# An antibody interface on a thioredoxin family protein

A surface that mixes charged and greasy side chains poses a chemical problem: a binder must cover the nonpolar groups without stripping water from charges it cannot pair. The site studied here, on a thioredoxin family protein from *Peptococcus simiae*, is such a surface, and the binder is an antibody Fv.

Target sequence: METVAFSEDYLEGTVLLFFAGEDCGLCNGMRMKTERVLADRDLRLMEVDLAAVPQLRGTFGVFSFPTLLLLQDGRELVRTAGFFDFGPLEKTLDALGL

Starting design: VH: EVKLVESGGGLVKPGGSLKLSCAASGFTSDNSAYSWIRQTPEKRLEWVATIILIWNLTYYPDSVKGRFTISKDNARNTLYLQMSSLRSGDTALYYCTRRRYTGELKVVWGQGTTVTVSS VL: DVLMTQTPLSLPVSLGDQASISCRSSQSLLHSMGYNGLEWYLQKPGQSPKLLIYKASNRASGVPDRFSGSGSGTDFTLKISRVEAEDLGVYYCFQLKFPPLTFGSGTKLEIK

Folding the sequences together gives this model.
Amino acid sequence: METVAFSEDYLEGTVLLFFAGEDCGLCNGMRMKTERVLADRDLRLMEVDLAAVPQLRGTFGVFSFPTLLLLQDGRELVRTAGFFDFGPLEKTLDALGL
Amino acid sequence: EVKLVESGGGLVKPGGSLKLSCAASGFTSDNSAYSWIRQTPEKRLEWVATIILIWNLTYYPDSVKGRFTISKDNARNTLYLQMSSLRSGDTALYYCTRRRYTGELKVVWGQGTTVTVSS
Amino acid sequence: DVLMTQTPLSLPVSLGDQASISCRSSQSLLHSMGYNGLEWYLQKPGQSPKLLIYKASNRASGVPDRFSGSGSGTDFTLKISRVEAEDLGVYYCFQLKFPPLTFGSGTKLEIK
Repeated sequence: METVAFSEDYLEGTVLLFFAGEDCGLCNGMRMKTERVLADRDLRLMEVDLAAVPQLRGTFGVFSFPTLLLLQDGRELVRTAGFFDFGPLEKTLDALGL
Repeated sequence: EVKLVESGGGLVKPGGSLKLSCAASGFTSDNSAYSWIRQTPEKRLEWVATIILIWNLTYYPDSVKGRFTISKDNARNTLYLQMSSLRSGDTALYYCTRRRYTGELKVVWGQGTTVTVSS
Repeated sequence: DVLMTQTPLSLPVSLGDQASISCRSSQSLLHSMGYNGLEWYLQKPGQSPKLLIYKASNRASGVPDRFSGSGSGTDFTLKISRVEAEDLGVYYCFQLKFPPLTFGSGTKLEIK
């Protein structure tokens, strides 16, 4: 999973953003599960570098970790947090042909 | 096609203030990144500020943080750079730019407007 | 801050020569998805900079195929296979992986 500091990369097309915290016991497990569940999709999956750009937490309203957020052209389509529910996410990706 | 035209440059004393404008013509959108980039008399290029309108997100290097503010007036389709506490090191040709990725990256630069900070 | 080092600072050429310009970053610009946050710009005399290459190797629209970008991580190269008069000017590399966004110092391509 790619860690990205420059937020302009999130404006391009469809992107899936992963948010992790410093002391997040669940984050490694959900990072690995996300990569595994979505391995067969042609999808940009990126981890947000909140250390480099901490204001993005407020910008996207990320109040807990981990959080997974699907954007299209900079607009939120779906999110899941904690123990991820991939159901709505995968339905949305299927509808986009991804 | 987007065209960008900067204005508002001039001669200003150290400690002074100046507001630069960048008029955009053609189609623009909230999901573009707009920036100010300056070119020093030594021809070095320096990034100064970025705004991403869809998120109202602004970025600055430490050298201008707290002194410069980037903004955009969507009704007038105009980008601004408010500069204060100007120093001789701020002397440069100031460009505005627009970045947008729609299958490929497009970057548009204006012609620039000159700011000279001198006593 | 990511330091961008360009070499050479001045590159005298004859028309028709191959030219090669190097850019090195103090930190890796490689994203884990396999692309680099590096761009190349040309500023011709009296003009604004113009994008040539993005993501280290992708030519921007309208850029002739004699321009090619290569490299990954910290070492990047711009090559011009046969220099034409319209290619003269100053070439800048630019990183956009890590704020503050930073440019190289420039390489002036000029006639011998």

All structures are computed, and each outcome comes from comparing predicted interfaces, with nothing measured. Every variant is judged against the parent, the best design up to that point. Binder residues carry HC or LC for the heavy or light chain, and unprefixed residues belong to the target. Numbering is sequential along each chain and follows no antibody scheme.

## The heavy-chain loops

With HC Arg99 to Glu, predicted affinity falls sharply. The arginine, in CDR-H3, forms a salt bridge with the target's Glu8, whereas the variant cannot be placed reliably on the target. Repulsion between two neighbouring carboxylates is the likely cause.

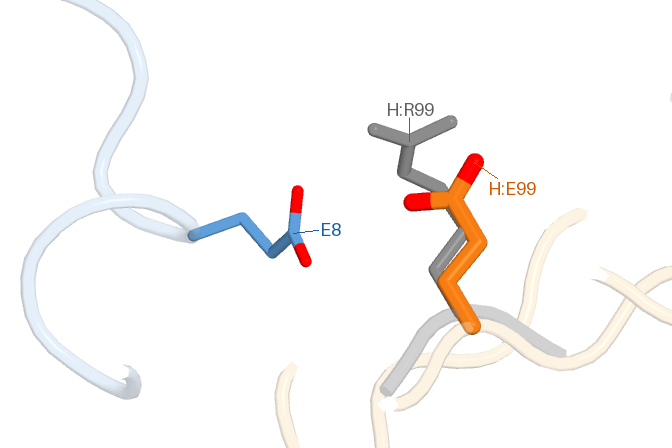
HC Arg99 to Glu, laid onto the parent's pose beside Glu8, with the old side chain gray, the new one orange and the target blue. These views use one predicted model apiece and draw its polar contacts as dashes; the discussion ignores those that don't recur across predictions.

HC Ile54 to Phe underperforms badly in silico. This CDR-H2 isoleucine rests against the target loop at Gly74 and Arg75. The variant has no dependable binding geometry, perhaps because a rigid ring is too bulky so close to that loop.

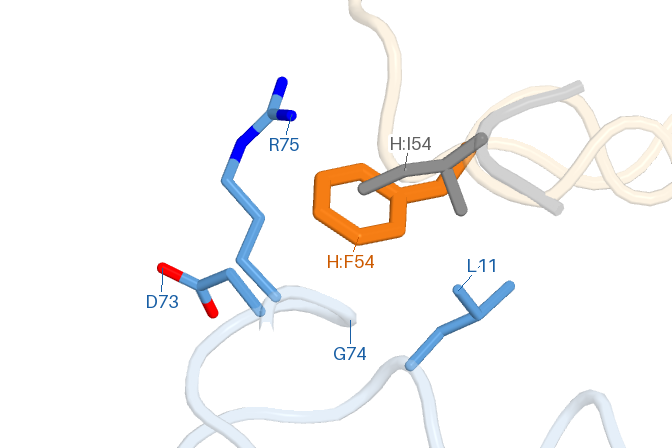
HC Ile54 to Phe, laid onto the parent's pose near Leu11, Gly74 and Arg75.

Mutating HC Leu57 to Gln makes the modelled interaction much weaker. The leucine lies against Gln55 and Leu56, and without it the complex is poorly defined. An amide probably cannot repay the cost of shedding water where a hydrocarbon sat.

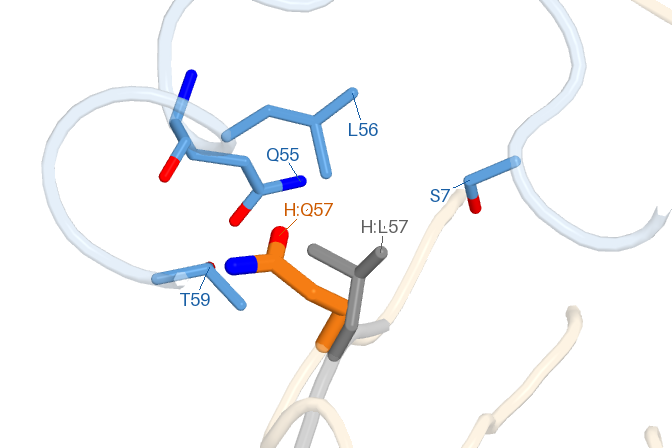
HC Leu57 to Gln, laid onto the parent's pose near Gln55, Leu56 and Thr59.

## Along the target's N-terminal segment

The predicted effect of LC Ser32 to Phe is negative. The serine, in CDR-L1, contacts Glu2, while the variant's contacts are uncertain. A small polar residue seems a better neighbour for this carboxylate than a large ring.

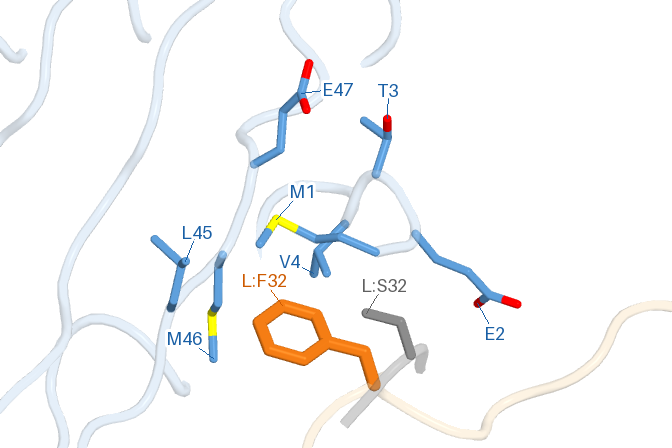
LC Ser32 to Phe near Glu2, Val4 and Met46.

The variant LC Lys97 to Arg is expected to be a weaker binder. This CDR-L3 lysine only grazes Ala5 and Phe6, and arginine yields no trustworthy model of the complex. The charge is conserved, and the contacts do not explain the loss.

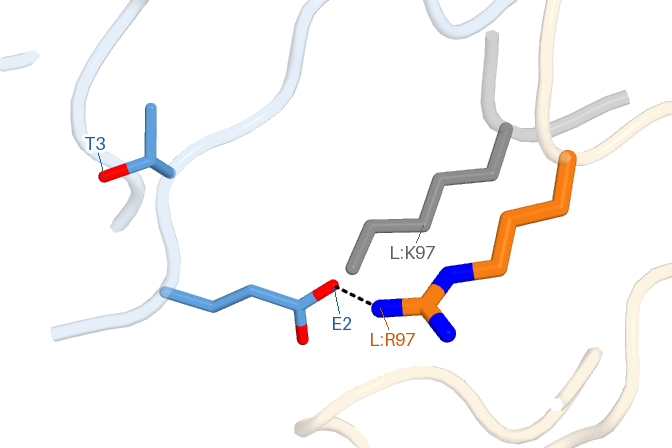
LC Lys97 to Arg near Glu2 and Thr3.

HC Ile52 to Arg brings a large fall in predicted affinity. The isoleucine, in CDR-H2, covers Ser7, Glu8 and Leu11 on a target helix, and the variant finds no settled orientation. Although Glu8 offers an opposite charge, a long, charged side chain presumably disrupts a snug nonpolar fit.

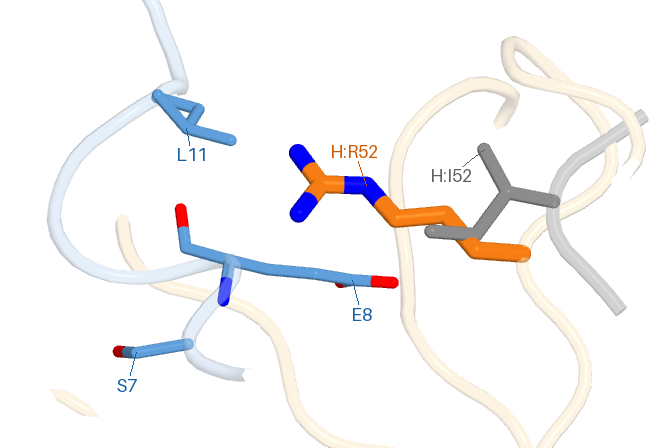
HC Ile52 to Arg beside Ser7, Glu8 and Leu11.

HC Asn31 to Met underperforms in silico. The CDR-H1 asparagine makes glancing contact with Leu11 and Asp73, and the methionine's position is unresolved. A short polar group may suit the vicinity of Asp73, though such faint contacts are thin evidence.

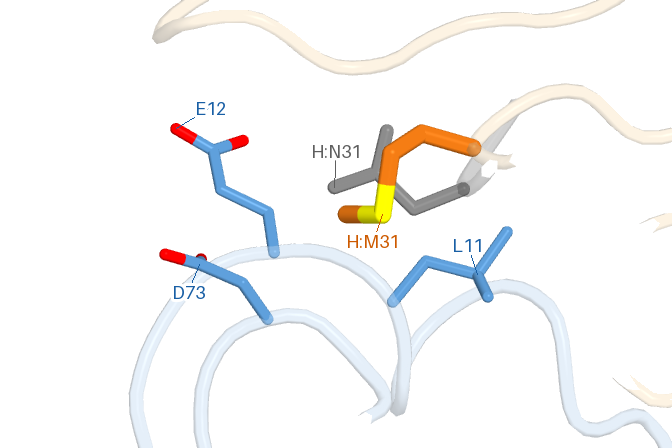
HC Asn31 to Met near Leu11, Glu12 and Asp73.

LC Leu30 to Arg leaves predicted affinity about the same. The leucine has no persistent target contact, and the arginine merely brushes Glu2. A positive charge near an acid apparently adds little without a proper pairing, and the starting design remains the parent.

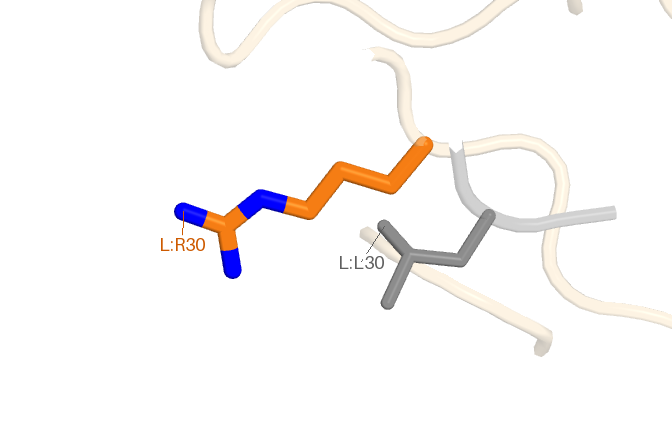
LC Leu30 to Arg, with no target residue close enough to draw.

On mutation of LC His31 to Phe, the modelled interaction gets weaker. The histidine sits against Glu2 and Val4, but the variant cannot be positioned with confidence. Phenylalanine keeps a flat ring and lacks the nitrogens, which suggests that polarity matters beside Glu2.

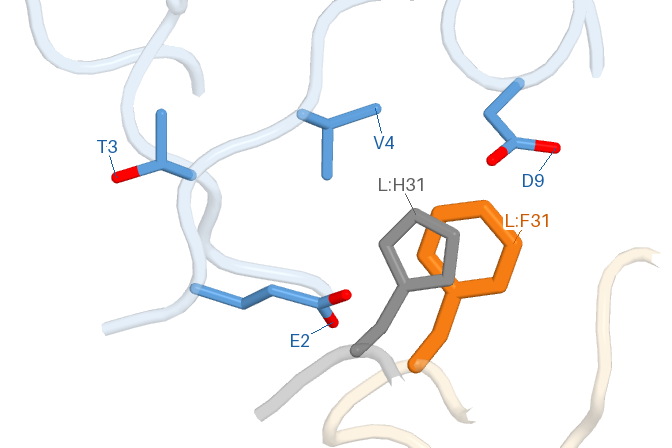
LC His31 to Phe near Glu2, Val4 and Asp9.

With LC Met33 to Tyr, predicted affinity rises. The methionine hydrogen bonds to Glu2 through its backbone, whereas the tyrosine lies against Arg44 and Met46. An aromatic face suits both a guanidinium group and a thioether, which plausibly accounts for the gain. This variant becomes the parent.

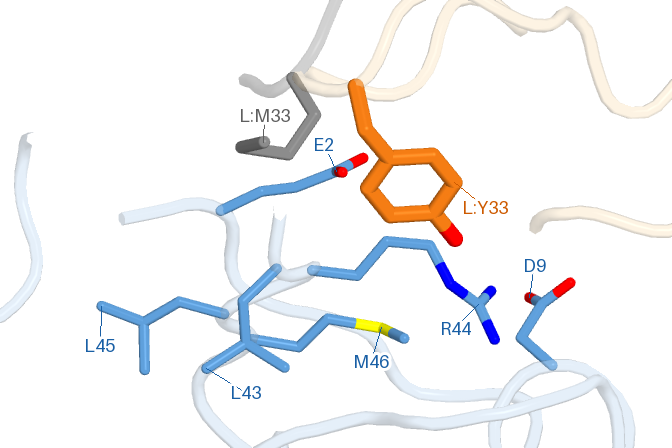
LC Met33 to Tyr near Glu2, Arg44 and Met46.

## Around CDR-L3

LC Leu96 to Arg outperforms the parent in silico and is carried forward. In the parent, leucine only skims Phe6, Glu8 and Asp9, while arginine forms a salt bridge with Glu8. Elsewhere, HC Thr50 gains contact with Phe6, but HC Ile54 leaves Arg75, HC Tyr59 leaves Val53, and HC Trp55 loses its hydrogen bond to the Gly74 backbone. The new charge pair appears to outweigh these losses.

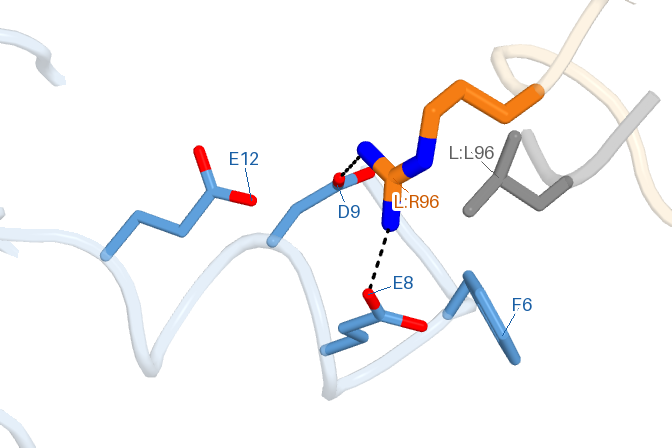
LC Leu96 to Arg among Phe6, Glu8, Asp9 and Glu12.

For LC Arg96 to Gly, the predicted effect is strongly negative. Glycine gives up the Glu8 salt bridge and scarcely reaches Phe6. Some CDR-H2 contacts form with Gln55, Gly74 and Arg75, but HC Thr50 loses Phe6, HC Tyr59 loses its bond to the Ala5 backbone, and LC Tyr35 loses Arg44. The arginine thus seems to anchor the wider arrangement, although glycine's flexibility may also contribute.

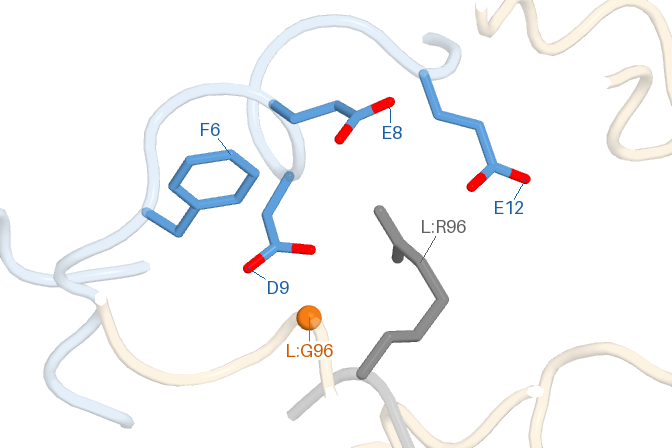
LC Arg96 to Gly among Phe6, Glu8, Asp9 and Glu12.

The variant combining LC Tyr35 to His with LC Pro99 to Leu is expected to be a stronger binder, and both mutations enter the parent. In CDR-L1, histidine keeps only a trace of the tyrosine's contact with Arg44. In CDR-L3, leucine meets Phe6 as proline did. It may cover that ring better, but neither mutation is tested alone, so neither can take the credit.

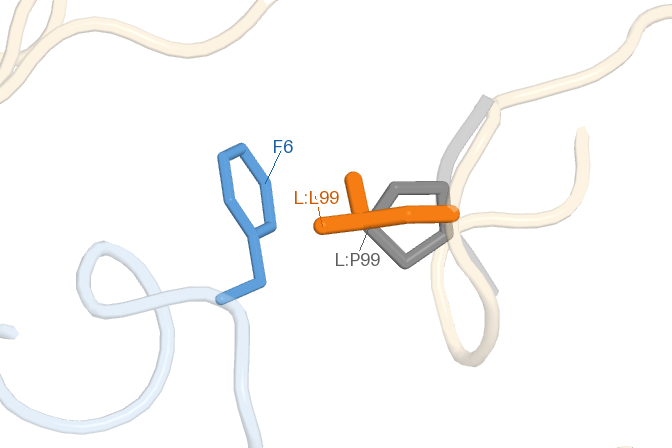
LC Pro99 to Leu beside Phe6.

## Aromatic residues of CDR-H2 and CDR-L1

After mutation of HC Tyr59 to Arg, predicted affinity falls. The tyrosine lies over Phe6 and Ser7, hydrogen bonding to the Ser7 side chain and the backbone of Ala5 and Ser7. Arginine contacts Val53 instead, and HC Thr50 loses Phe6. Gains elsewhere, including a salt bridge from LC Lys97 to Glu2, seem unable to replace a residue that supplies both packing and hydrogen bonds.

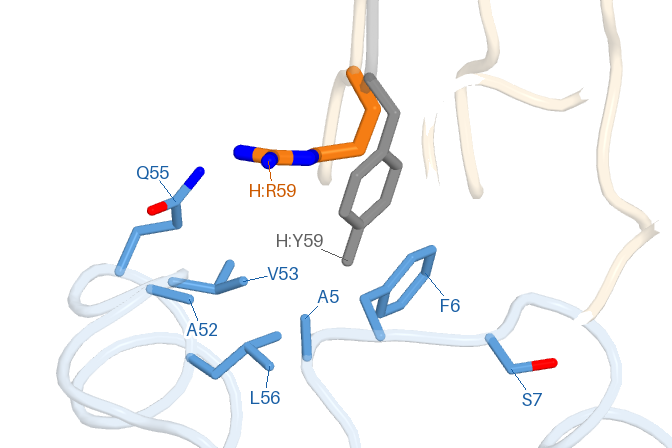
HC Tyr59 to Arg near Ala5, Phe6, Ser7 and Val53.

The predicted effect of LC Tyr33 to Phe is neutral. Both rings rest against Arg44 and Met46, so the hydroxyl appears dispensable. The parent keeps tyrosine.

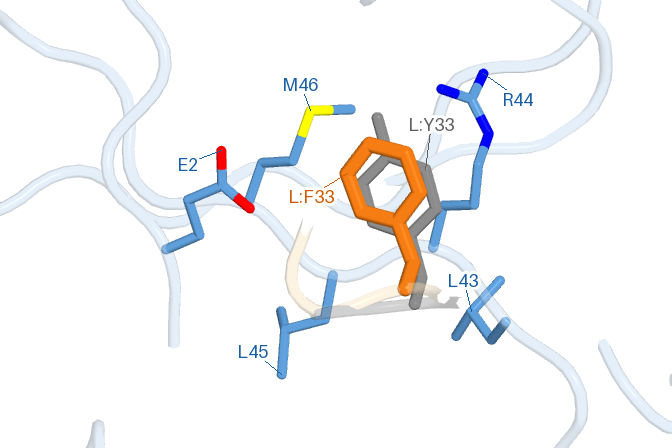
LC Tyr33 to Phe near Arg44 and Met46.

Returning LC Tyr33 to Met makes the modelled interaction weaker. Methionine holds Arg44 but not Met46. LC Arg96 also loses a salt bridge that it makes with Asp9 in the parent, while HC Asp30 gains one with Arg75. Taken together, the variants at this position point to the aromatic ring as the useful feature.

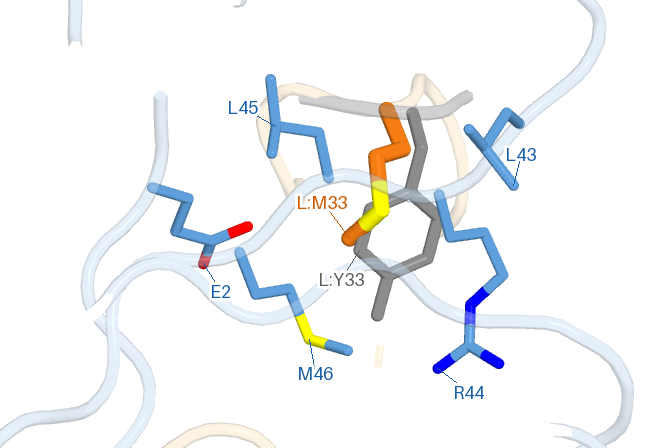
LC Tyr33 to Met near Arg44 and Met46.

## The heavy chain against the Glu8 helix

HC Leu53 to Pro outperforms in silico and joins the parent. Neither residue keeps steady contact with the target, but the flanking residues gain it: HC Ile52 with Ser7, and HC Ile54 with Leu11. Proline restricts the backbone and may hold CDR-H2 in a shape that presents both isoleucines to the helix. The gain comes despite loss of the bridge between LC Arg96 and Asp9.

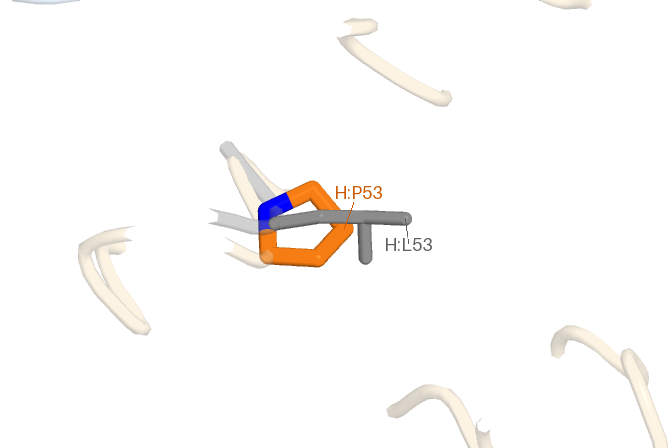
HC Leu53 to Pro, with no target residue close enough to draw.

With HC Arg99 to Asn, predicted affinity is essentially unchanged, and the parent keeps arginine. A hydrogen bond to Glu8 replaces the salt bridge. A neutral donor therefore seems sufficient, at least now that LC Arg96 also pairs with Glu8, which fits the idea that the earlier glutamate suffers from repulsion.

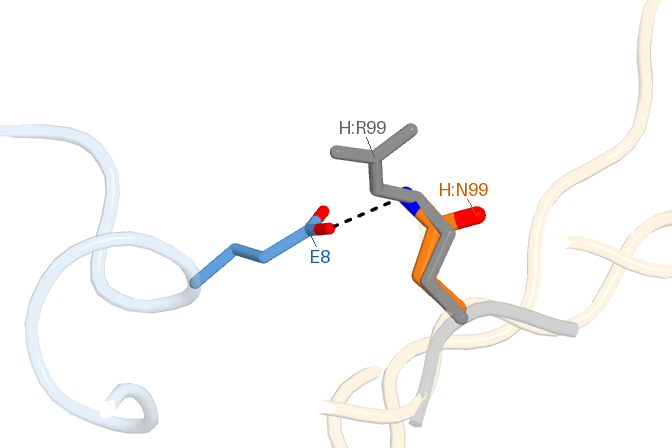
HC Arg99 to Asn beside Glu8.

## The interface as a whole

The best design carries HC Leu53 to Pro, LC Met33 to Tyr, LC Tyr35 to His, LC Leu96 to Arg and LC Pro99 to Leu. Its interface is confidently modelled, and it is expected to be a much stronger binder than the starting design.

Final design: VH: EVKLVESGGGLVKPGGSLKLSCAASGFTSDNSAYSWIRQTPEKRLEWVATIIPIWNLTYYPDSVKGRFTISKDNARNTLYLQMSSLRSGDTALYYCTRRRYTGELKVVWGQGTTVTVSS VL: DVLMTQTPLSLPVSLGDQASISCRSSQSLLHSYGHNGLEWYLQKPGQSPKLLIYKASNRASGVPDRFSGSGSGTDFTLKISRVEAEDLGVYYCFQRKFLPLTFGSGTKLEIK

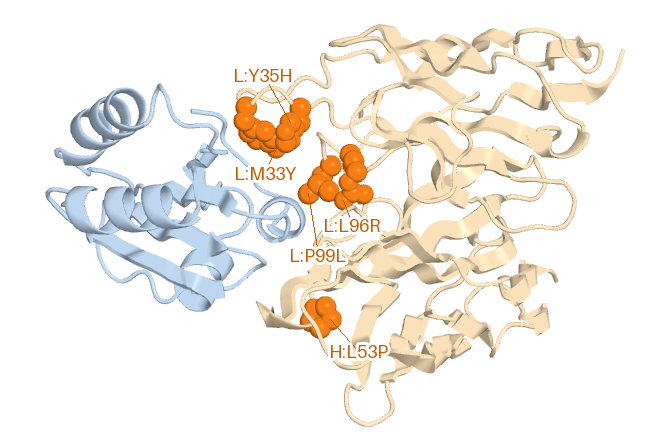
The final complex, with the target pale blue, the binder pale orange and side chains that differ from the start as orange spheres.

The predictions favor positive charges and hydrogen bond donors placed directly against the target's acids. LC Arg96 pairs with Glu8, supported by HC Tyr101 and by arginine or asparagine at HC position 99. LC Lys55 pairs with Glu12, and the polar LC His31 and LC Ser32 bond to Glu2.

On the nonpolar surface, they favor aliphatic side chains at HC Ile52, HC Ile54 and HC Leu57, with proline at HC position 53. These flank HC Trp55, which spans Tyr10, Leu11 and Phe60 but is never mutated. HC Tyr59, HC Thr50, LC Leu99 and LC Leu101 surround Phe6, and an aromatic ring at LC position 33 covers Arg44 and Met46.

The models disfavor an acid facing Glu8, glycine at LC position 96, and phenylalanine against Glu2 or the Gly74 loop. They also disfavor polar or charged replacements for the CDR-H2 packing residues, and prefer HC Asn31 to methionine and LC Lys97 to arginine. On this acidic site, added arginine is predicted to help where it reaches a carboxylate without displacing a well-fitted side chain.